Interviewer: The target is the sulfur carrier protein ThiS from Eubacteriales: MINVNGVPQEGCEGLSLSAVLTKLGYAESRIAVELNGQIIPRRKHLEQGVSDGDHLEVVTFVGGG

The starting nanobody, numbered sequentially like the target, is: EVQLLESGGGEVQPGGSLRLSCAASGFTFSSYEMSWYRQAPGKQREWVSVITDDGLTAYAESVKGRFTISRDNAKNTLYLQMSSLRAEDTAVYYCAKLPSSAPEKGNYWGQGTLVTVKP

Structure prediction before any mutation:
């Protein structure tokens, strides 16, 4: 079980970060993701794995600026 | 060799403002996402803000609306404009270069600049 924005989520362990975000309905182009206190750049989402006990914070990008 | 040098830290009263700068060298600055982190005494380093290579920005909830990240690619410089500062913003602030390719696995960090908001 992982935690996303303070909410427990099941069935995410072993998935890539990209797959987790898709499963939860996020548009990857609109968000930044912090995994266990570290921002994961968008280019790394596909290769970044998610493990039991992970904490994700999903934050919406704002317009350039 | 990647180098990141933060500056602009200092003492400020609550409600005050500071502008941090991070001078970058040793890589193609415009091609990388850049970020600010901070570490308060006795606490873990925490993310503050990120700016993408194409100019999108995101902020930790605790600083949203008060801090503005920006970059000047012509000067290879990352900025953090801090306003409405509070005692809880006291920390060493770090500039970070985010990884972009598979061999790169972690951030490159600067040495940090201390921001003290007087109680």
């Amino acid at each position: 079980m992982i935690n996303v924005n303070g909410v427990p989520q099941e069935g995410c362990e072993g998935l890539s970060l990209s797959a987790v975000l898709t499963k939860l309905g996020y548009a990857e182009s609109r968000i930044a993701v912090e995994l266990n206190g570290q921002i994961i750049p968008r280019r790394k989402h596909l290769e970044q794995g998610v493990s039991d006990g992970d904490h994700l914070e999903v934050v919406t990008f704002v317009g350039g600026g | 060799e990647v180098q990141l040098l933060e500056s602009g830290g200092g003492e400020v009263q609550p409600g005050g403002s500071l502008r941090l700068s991070c001078a970058a060298s040793g890589f193609t600055f415009s091609s990388y996402e850049m970020s600010w982190y901070r570490q308060a005494p006795g606490k873990q380093r925490e993310w503050v803000s990120v700016i993408t290579d194409d100019g999108l920005t995101a902020y930790a909830e605790s600083v949203k609306g008060r801090f503005t990240i920006s970059r000047d690619n012509a000067k290879n410089t990352l900025y953090l404009q801090m306003s409405s500062l509070r005692a809880e913003d006291t920390a060493v602030y770090y500039c970070a270069k985010l990884p972009s390719s598979a061999p790169e696995k972690g951030n490159y960090w600067g040495q940090g600049t201390l921001v003290t908001v007087k109680p």

Designer: All structures and binding outcomes here are computed rather than measured, and may be mistaken.

Interviewer: What happens with Tyr59 to Val, in the binder's CDR2?

Designer: The variant is about level by the score, so the starting design remains the running best. Tyrosine only grazes the target's Val59 and Val62, and valine keeps just the first of those touches. The ring seems to contribute little in this design.

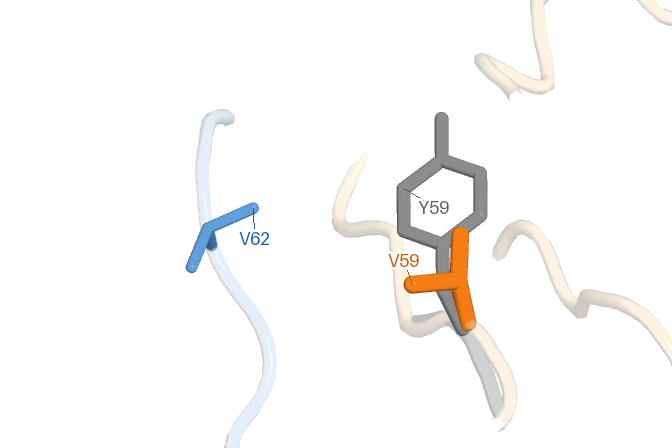
Tyr59 to Val near target Val62, with the old side chain gray, the new one orange and the target blue. Here and below, any dashes link polar atoms that lie close in one sampled model; some don't hold up in repeat predictions, and the text doesn't count them.

Interviewer: What about Asp54 to Arg and Leu56 to Val in CDR2, with Leu98 to Tyr and Glu104 to Tyr in CDR3?

Designer: That combination is inferior by the score and is dropped. In the running best, Asp54 has a salt bridge to target Arg42, the leucines lie against target Phe61 and Pro41 respectively, and Glu104 has a backbone hydrogen bond with target Lys44. Reversing the charge beside Arg42 could cause repulsion, but the variant has no reliable placement, so the cause stays open.

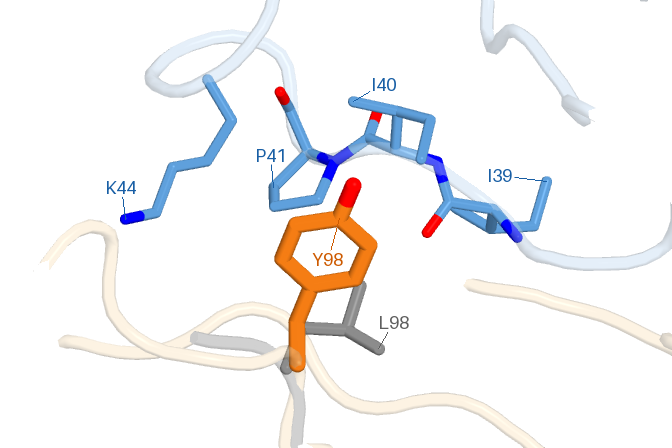
Leu98 to Tyr, overlaid on the earlier pose, with target Ile39, Ile40, Pro41 and Lys44.

Interviewer: And Ser100 to Arg, in CDR3?

Designer: It is superior by the score and becomes the running best. Serine hardly reaches the target's Arg43 and Lys44, whereas arginine rests against Arg43. This brings like charges together, but arginines can stack their flat ends and touch along their carbon chains, which may outweigh the repulsion.

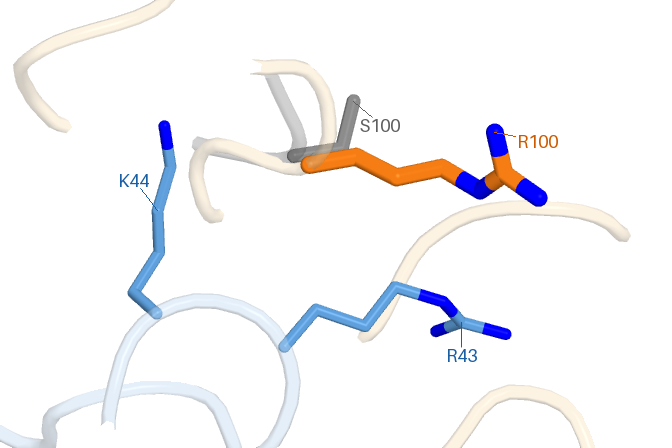
Ser100 to Arg beside target Arg43 and Lys44.

Interviewer: With Arg100 in place, how does Thr52 to Asn in CDR2 fare?

Designer: The score is essentially unchanged, and the substitution is not kept. Both small polar side chains lie against target Phe61. Elsewhere, binder Val50 gains contact with that ring, binder Asp54 loses its salt bridge to target Arg42, and binder Lys105 nears the similarly charged target Lys44. These shifts may cancel.

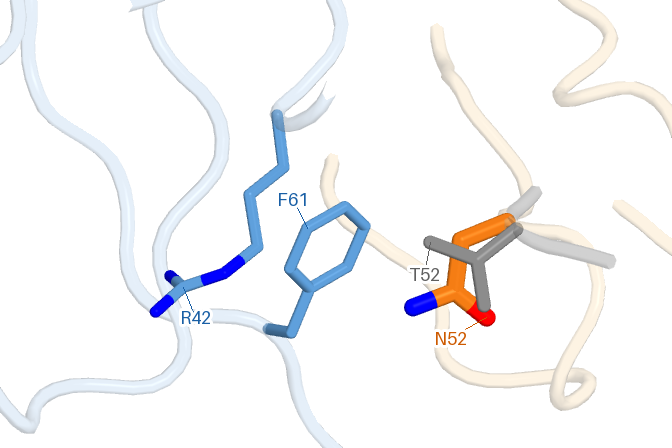
Thr52 to Asn with target Arg42 and Phe61.

Interviewer: Suppose CDR2 takes Val50 to Tyr, Leu56 to Tyr and Ala58 to Met.

Designer: By the score, that is far inferior, so it is set aside. Val50 sits against target Ile39, Leu56 against target Phe61 and Gly64, and Ala58 against Phe61 too. Enlarging all three may overfill the space around this hydrophobic patch, though the new complex is too uncertain to show it.

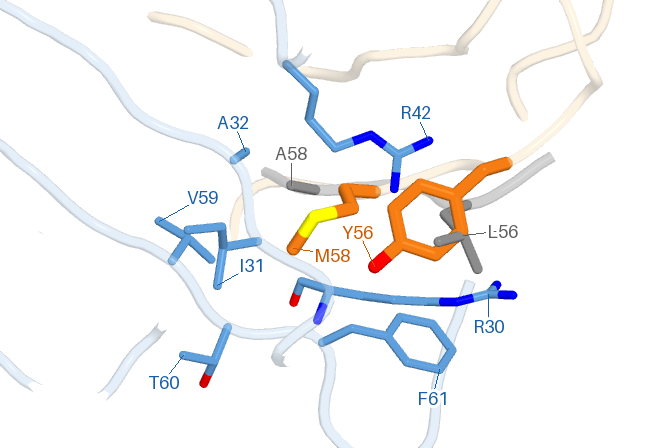
Leu56 to Tyr and Ala58 to Met, with target residues including Ala32, Val59 and Phe61.

Interviewer: What comes of Glu33 to Asp in CDR1, together with Thr52 to Asn and Gly55 to Ser in CDR2?

Designer: The variant is inferior by the score, and the running best stands. There, Glu33 touches target Pro41 and forms a salt bridge with target Arg42, Thr52 meets target Phe61, and Gly55 skims target Gly64. The shorter aspartate might reach its partners less well, but no dependable arrangement emerges, and the serine could also matter.

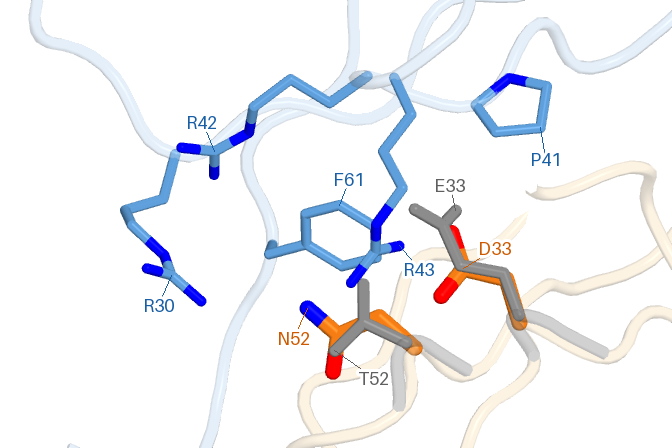
Glu33 to Asp and Thr52 to Asn near target Pro41, Arg42, Arg43 and Phe61.

Interviewer: How about Glu33 to Trp, Thr52 to Asn, Gly55 to Leu and Thr57 to Ala?

Designer: This variant is far superior by the score, and all four substitutions enter the running best. Trp33 gives up glutamate's salt bridge but spreads across the target's Ile39, Pro41, Arg42 and Phe61. Asn52 still meets Phe61, Leu55 only brushes target Gly63, and Ala57 preserves the hydrogen bond between its backbone and that of target Val62.

Meanwhile, binder Val50 loses its packing with Ile39, and binder Asp53 and Asp54 lose their salt bridges to target Arg43 and Arg42. A broad ring covering nonpolar surface plausibly repays those losses, although this variant alone cannot assign the credit.

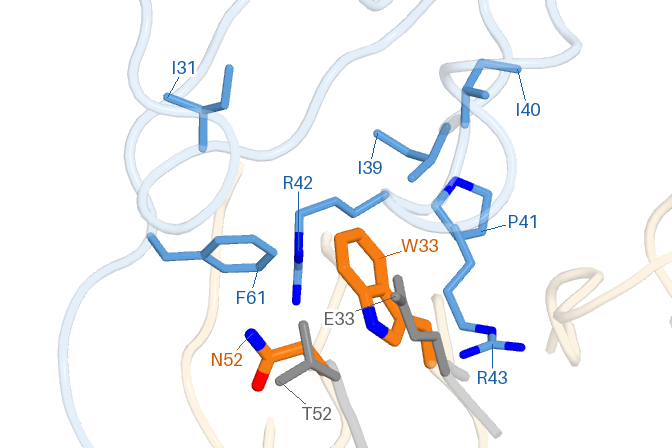
Glu33 to Trp and Thr52 to Asn among target Ile39, Pro41, Arg42 and Phe61.

Interviewer: From there, what do Trp33 to Asp, Pro99 to Ser and Arg100 to Tyr do?

Designer: They make the design far inferior by the score and are discarded. The variant removes the tryptophan ring, the CDR3 proline that lies against target Pro41 and Lys44, and the arginine that meets target Arg43 through packing and a backbone hydrogen bond. Any of these losses could matter, and the new contacts cannot be assigned.

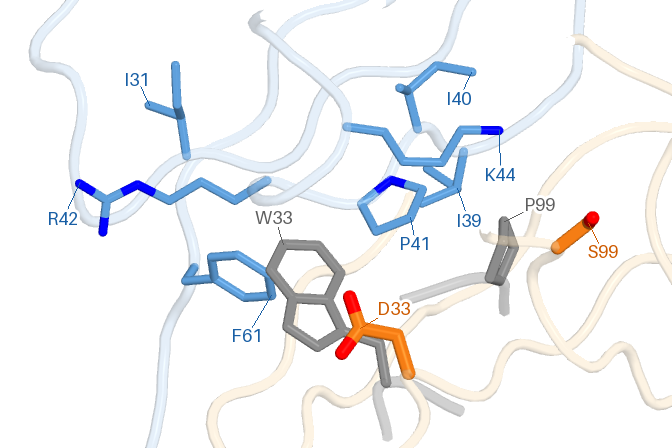
Trp33 to Asp and Pro99 to Ser near target Ile39, Pro41, Lys44 and Phe61.

Interviewer: And Leu55 to Gly and Ala57 to Thr in CDR2, with Asn107 to Asp in CDR3?

Designer: The result is far inferior by the score, so nothing carries forward. Leu55 and Asn107 only skim target Gly63 and Gln38 respectively, and the starting design's threonine makes the same backbone bond to target Val62 as Ala57. The variant's position is uncertain, and the old contacts do not explain so large a drop.

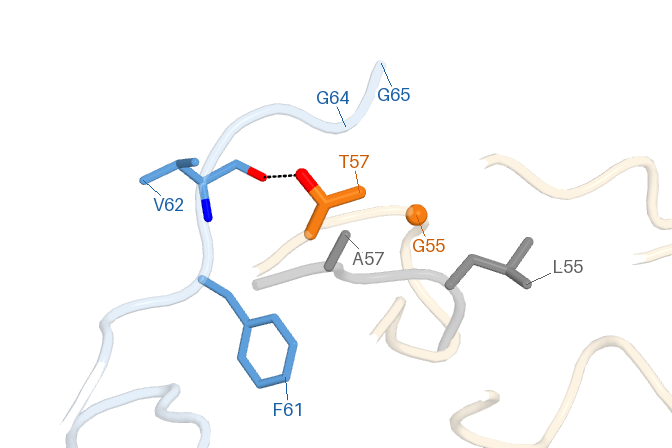
Ala57 to Thr and Leu55 to Gly beside target Phe61, Val62, Gly64 and Gly65.

Interviewer: What follows from Leu56 to Ile, along with Arg100 to Gly and Ser101 to Gly?

Designer: That variant is far inferior by the score and is left behind. Leu56 leans on target Phe61, Arg100 engages target Arg43, and Ser101 just reaches target Lys44. Adjacent glycines remove side chains and may loosen CDR3, while isoleucine's branching may fit Phe61 differently. Without a trustworthy placement, both ideas remain guesses.

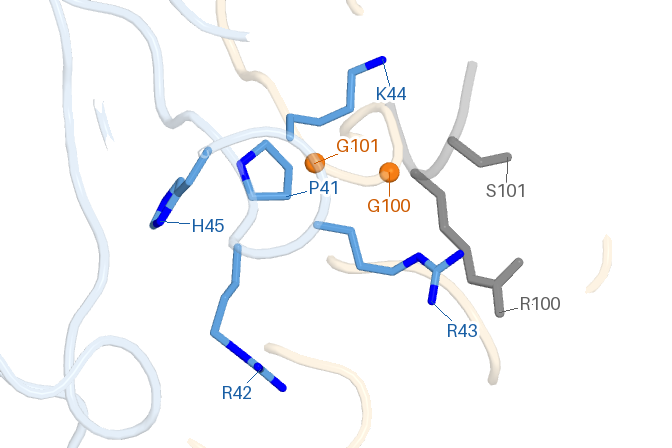
Ser101 to Gly and Arg100 to Gly, overlaid on the earlier pose, with target Pro41 through His45.

Interviewer: What does Asp54 to Glu do alone?

Designer: By the score, it roughly ties with the running best and is not adopted. Neither acid holds a lasting contact with the target, which probably explains why the extra length matters little. Binder Leu56 picks up contact with target Gly63, without evident benefit.

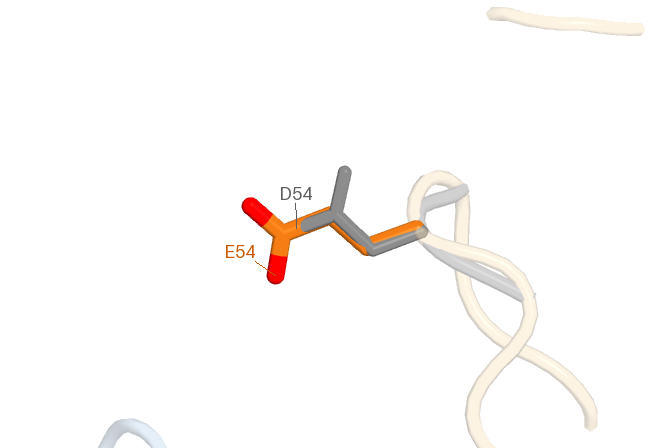
Asp54 to Glu, with no target residue near enough to be drawn.

Interviewer: And Trp33 to Asp by itself?

Designer: It is far inferior by the score, so tryptophan stays. Where the ring covers the target's Ile39, Pro41, Arg42 and Phe61, aspartate only grazes Pro41 and Arg43. Binder Val50 now meets Ile39 and Phe61, and binder Asp53 recovers its salt bridge to Arg43, but these do not compensate. This isolates position 33 and suggests that its broad packing matters more than the recovered contacts.

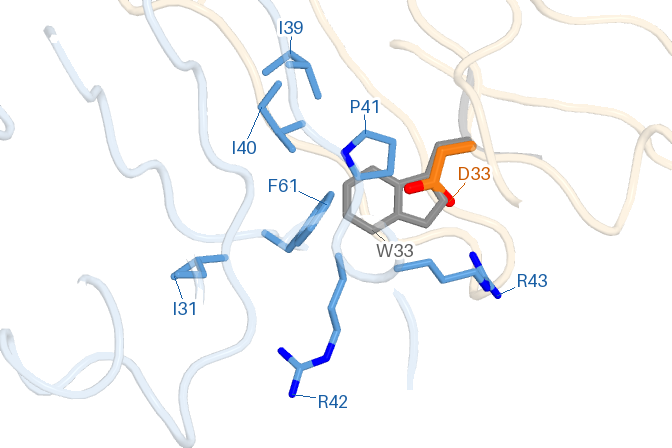
Trp33 to Asp among target Ile39, Pro41, Arg42, Arg43 and Phe61.

Interviewer: How do Asp53 to Glu and Asp54 to Glu in CDR2 fare with Ser101 to Thr in CDR3?

Designer: Together they are superior by the score, and all three join the running best. Thr101 makes a backbone hydrogen bond with target Lys44, which serine scarcely touches. Glu53 just reaches target Arg42, where aspartate has no stable contact, and position 54 still lacks a steady partner. Binder Lys105 also comes near the like charge of Lys44. Since Asp54 to Glu is neutral alone, the gain probably involves the other substitutions, but their shares cannot be separated.

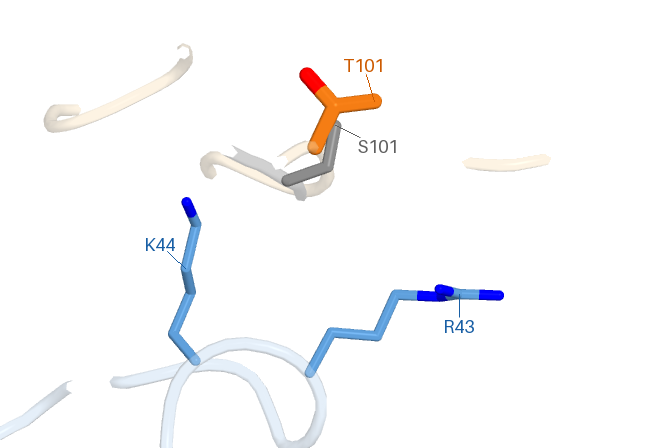
Ser101 to Thr beside target Arg43 and Lys44.

Interviewer: What about Glu53 to Gln and Ala57 to Val, with Lys105 to Tyr in CDR3?

Designer: The combination is far inferior by the score and is not retained. It neutralizes the acid near target Arg42 and removes a lysine that, although close to target Lys44, forms a salt bridge with target Glu47. Valine also adds branching beside the backbone bond to target Val62. Each could contribute, but the variant settles into no clear arrangement.

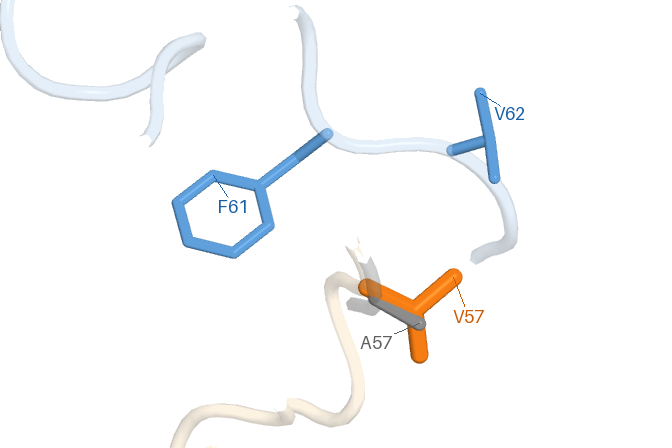
Ala57 to Val, overlaid on the earlier pose, with target Phe61 and Val62.

Interviewer: Suppose the only substitution is Asn52 to Leu.

Designer: The design becomes far inferior by the score, so asparagine remains. Asn52 rests against target Phe61, while the leucine variant cannot be placed reliably. Leucine often suits an aromatic neighbour, but here the smaller threonine and asparagine are the tolerated residues. The site may need their compactness or their polarity.

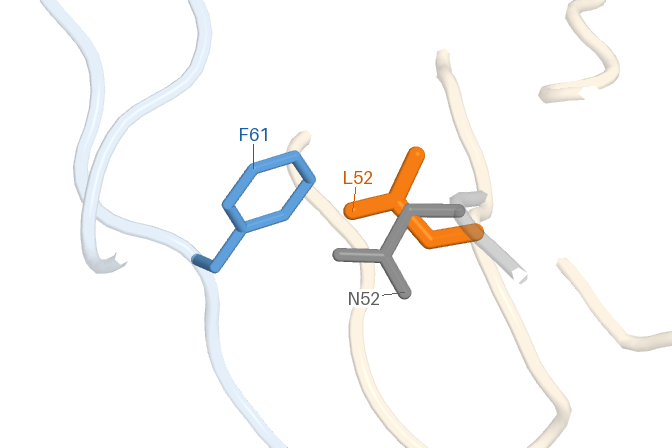
Asn52 to Leu, overlaid on the earlier pose, beside target Phe61.

Interviewer: What happens with Val50 to Ile, Leu55 to Met and Tyr59 to Arg, all in CDR2?

Designer: By the score they are far inferior, leaving the running best unchanged. Val50 lightly touches target Ala32, Ile39 and Phe61, Leu55 skims target Gly64 and Gly65, and Tyr59 now lies against target Val62. A charge beside that valine or crowding at position 50 might hurt, but the new contacts are unresolved.

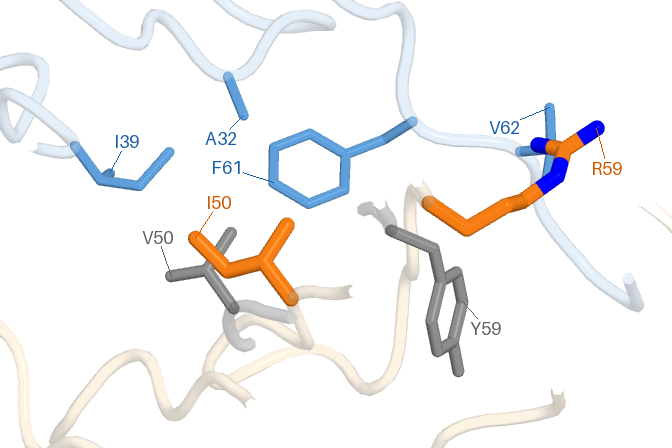
Val50 to Ile and Tyr59 to Arg with target Ala32, Ile39, Phe61 and Val62.

Interviewer: And Asn52 to Ile, Glu53 to Asp, Ala57 to Thr and Arg100 to Asp?

Designer: This set is far inferior by the score and is dropped. It alters the residues facing target Phe61, Arg42, Val62 and Arg43 respectively, and yields no dependable complex. Aspartate complements the charge of Arg43 but lacks arginine's long packing surface. Isoleucine at 52 may also share leucine's problem, so the loss cannot be pinned on position 100.

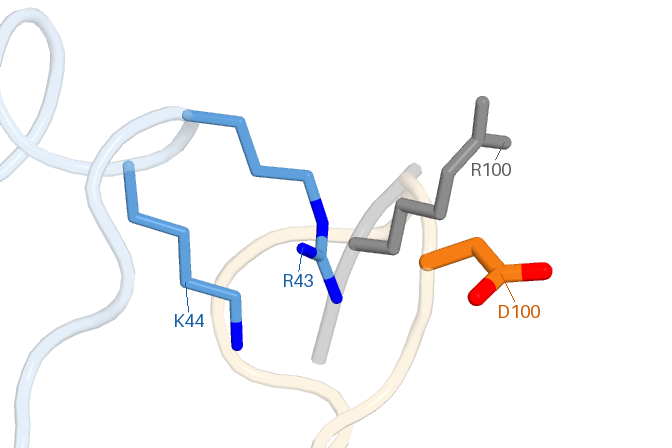
Arg100 to Asp near target Arg43 and Lys44.

Interviewer: How about Glu53 to Trp, Leu56 to Phe, Arg100 to Trp and Glu104 to Tyr?

Designer: The variant is far inferior by the score and is not kept. Glu53 brushes target Arg42, Leu56 meets target Phe61 and Gly63, Arg100 lies along target Arg43, and Glu104 has its backbone hydrogen bond with target Lys44. Four rigid rings may crowd these sites or remove useful charges, though the variant's geometry is too uncertain to tell.

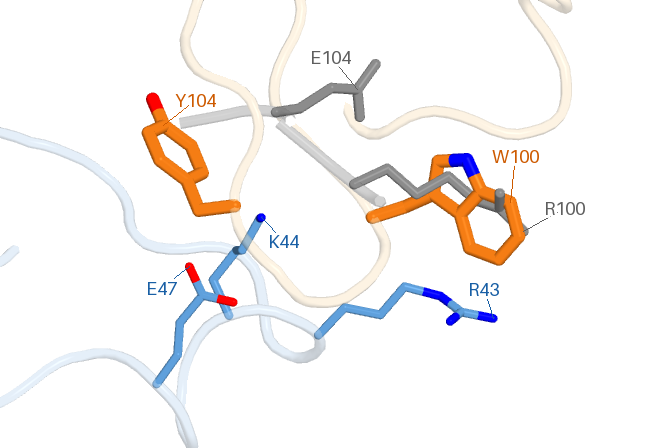
Arg100 to Trp and Glu104 to Tyr, overlaid on the earlier pose, with target Arg43, Lys44 and Glu47.

Interviewer: Which design is best overall?

Designer: The one carrying Glu33 to Trp, Thr52 to Asn, Asp53 to Glu, Asp54 to Glu, Gly55 to Leu, Thr57 to Ala, Ser100 to Arg and Ser101 to Thr. It is far superior to the start by the score, and its interface is predicted with confidence.

Its sequence is: EVQLLESGGGEVQPGGSLRLSCAASGFTFSSYWMSWYRQAPGKQREWVSVINEELLAAYAESVKGRFTISRDNAKNTLYLQMSSLRAEDTAVYYCAKLPRTAPEKGNYWGQGTLVTVKP

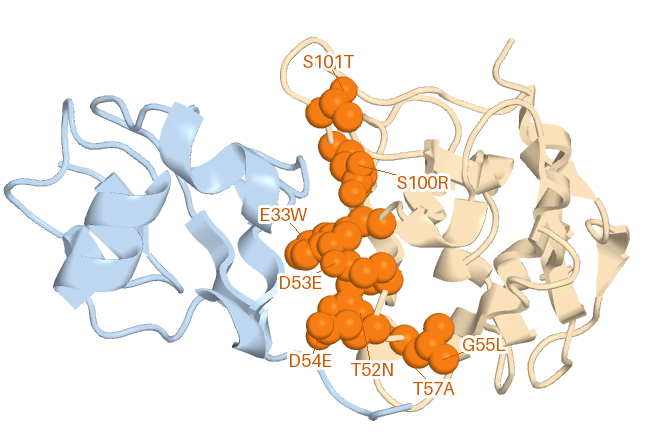
The whole final complex, with the target pale blue, the binder pale orange and side chains that differ from the start as orange spheres.

Interviewer: What does this target want from a binder?

Designer: The predictions favor a broad aromatic side chain at binder position 33, with tryptophan spanning target Ile39, Pro41, Arg42 and Phe61. Around Phe61, they favor the binder's compact, polar Asn52, aliphatic Leu56 and small Ala58, while Ala57 pairs its backbone with target Val62. Framework Tyr37 hydrogen bonds to the backbone of Ile39, and framework Trp47 covers target Glu34, Ile39 and Val59, though no variant tests either.

In CDR3, Leu98 and Pro99 supply nonpolar contact with target Pro41, and arginine is favored over serine at 100 despite the like charge of target Arg43. Thr101 and Glu104 make backbone hydrogen bonds with target Lys44, and Lys105 pairs with target Glu47.

The clearest things to avoid are aspartate at 33 and leucine at 52. With less certainty about individual causes, the predictions also disfavor enlarging several residues around Phe61, placing glycines at 100 and 101, and replacing several charged loop residues with rings.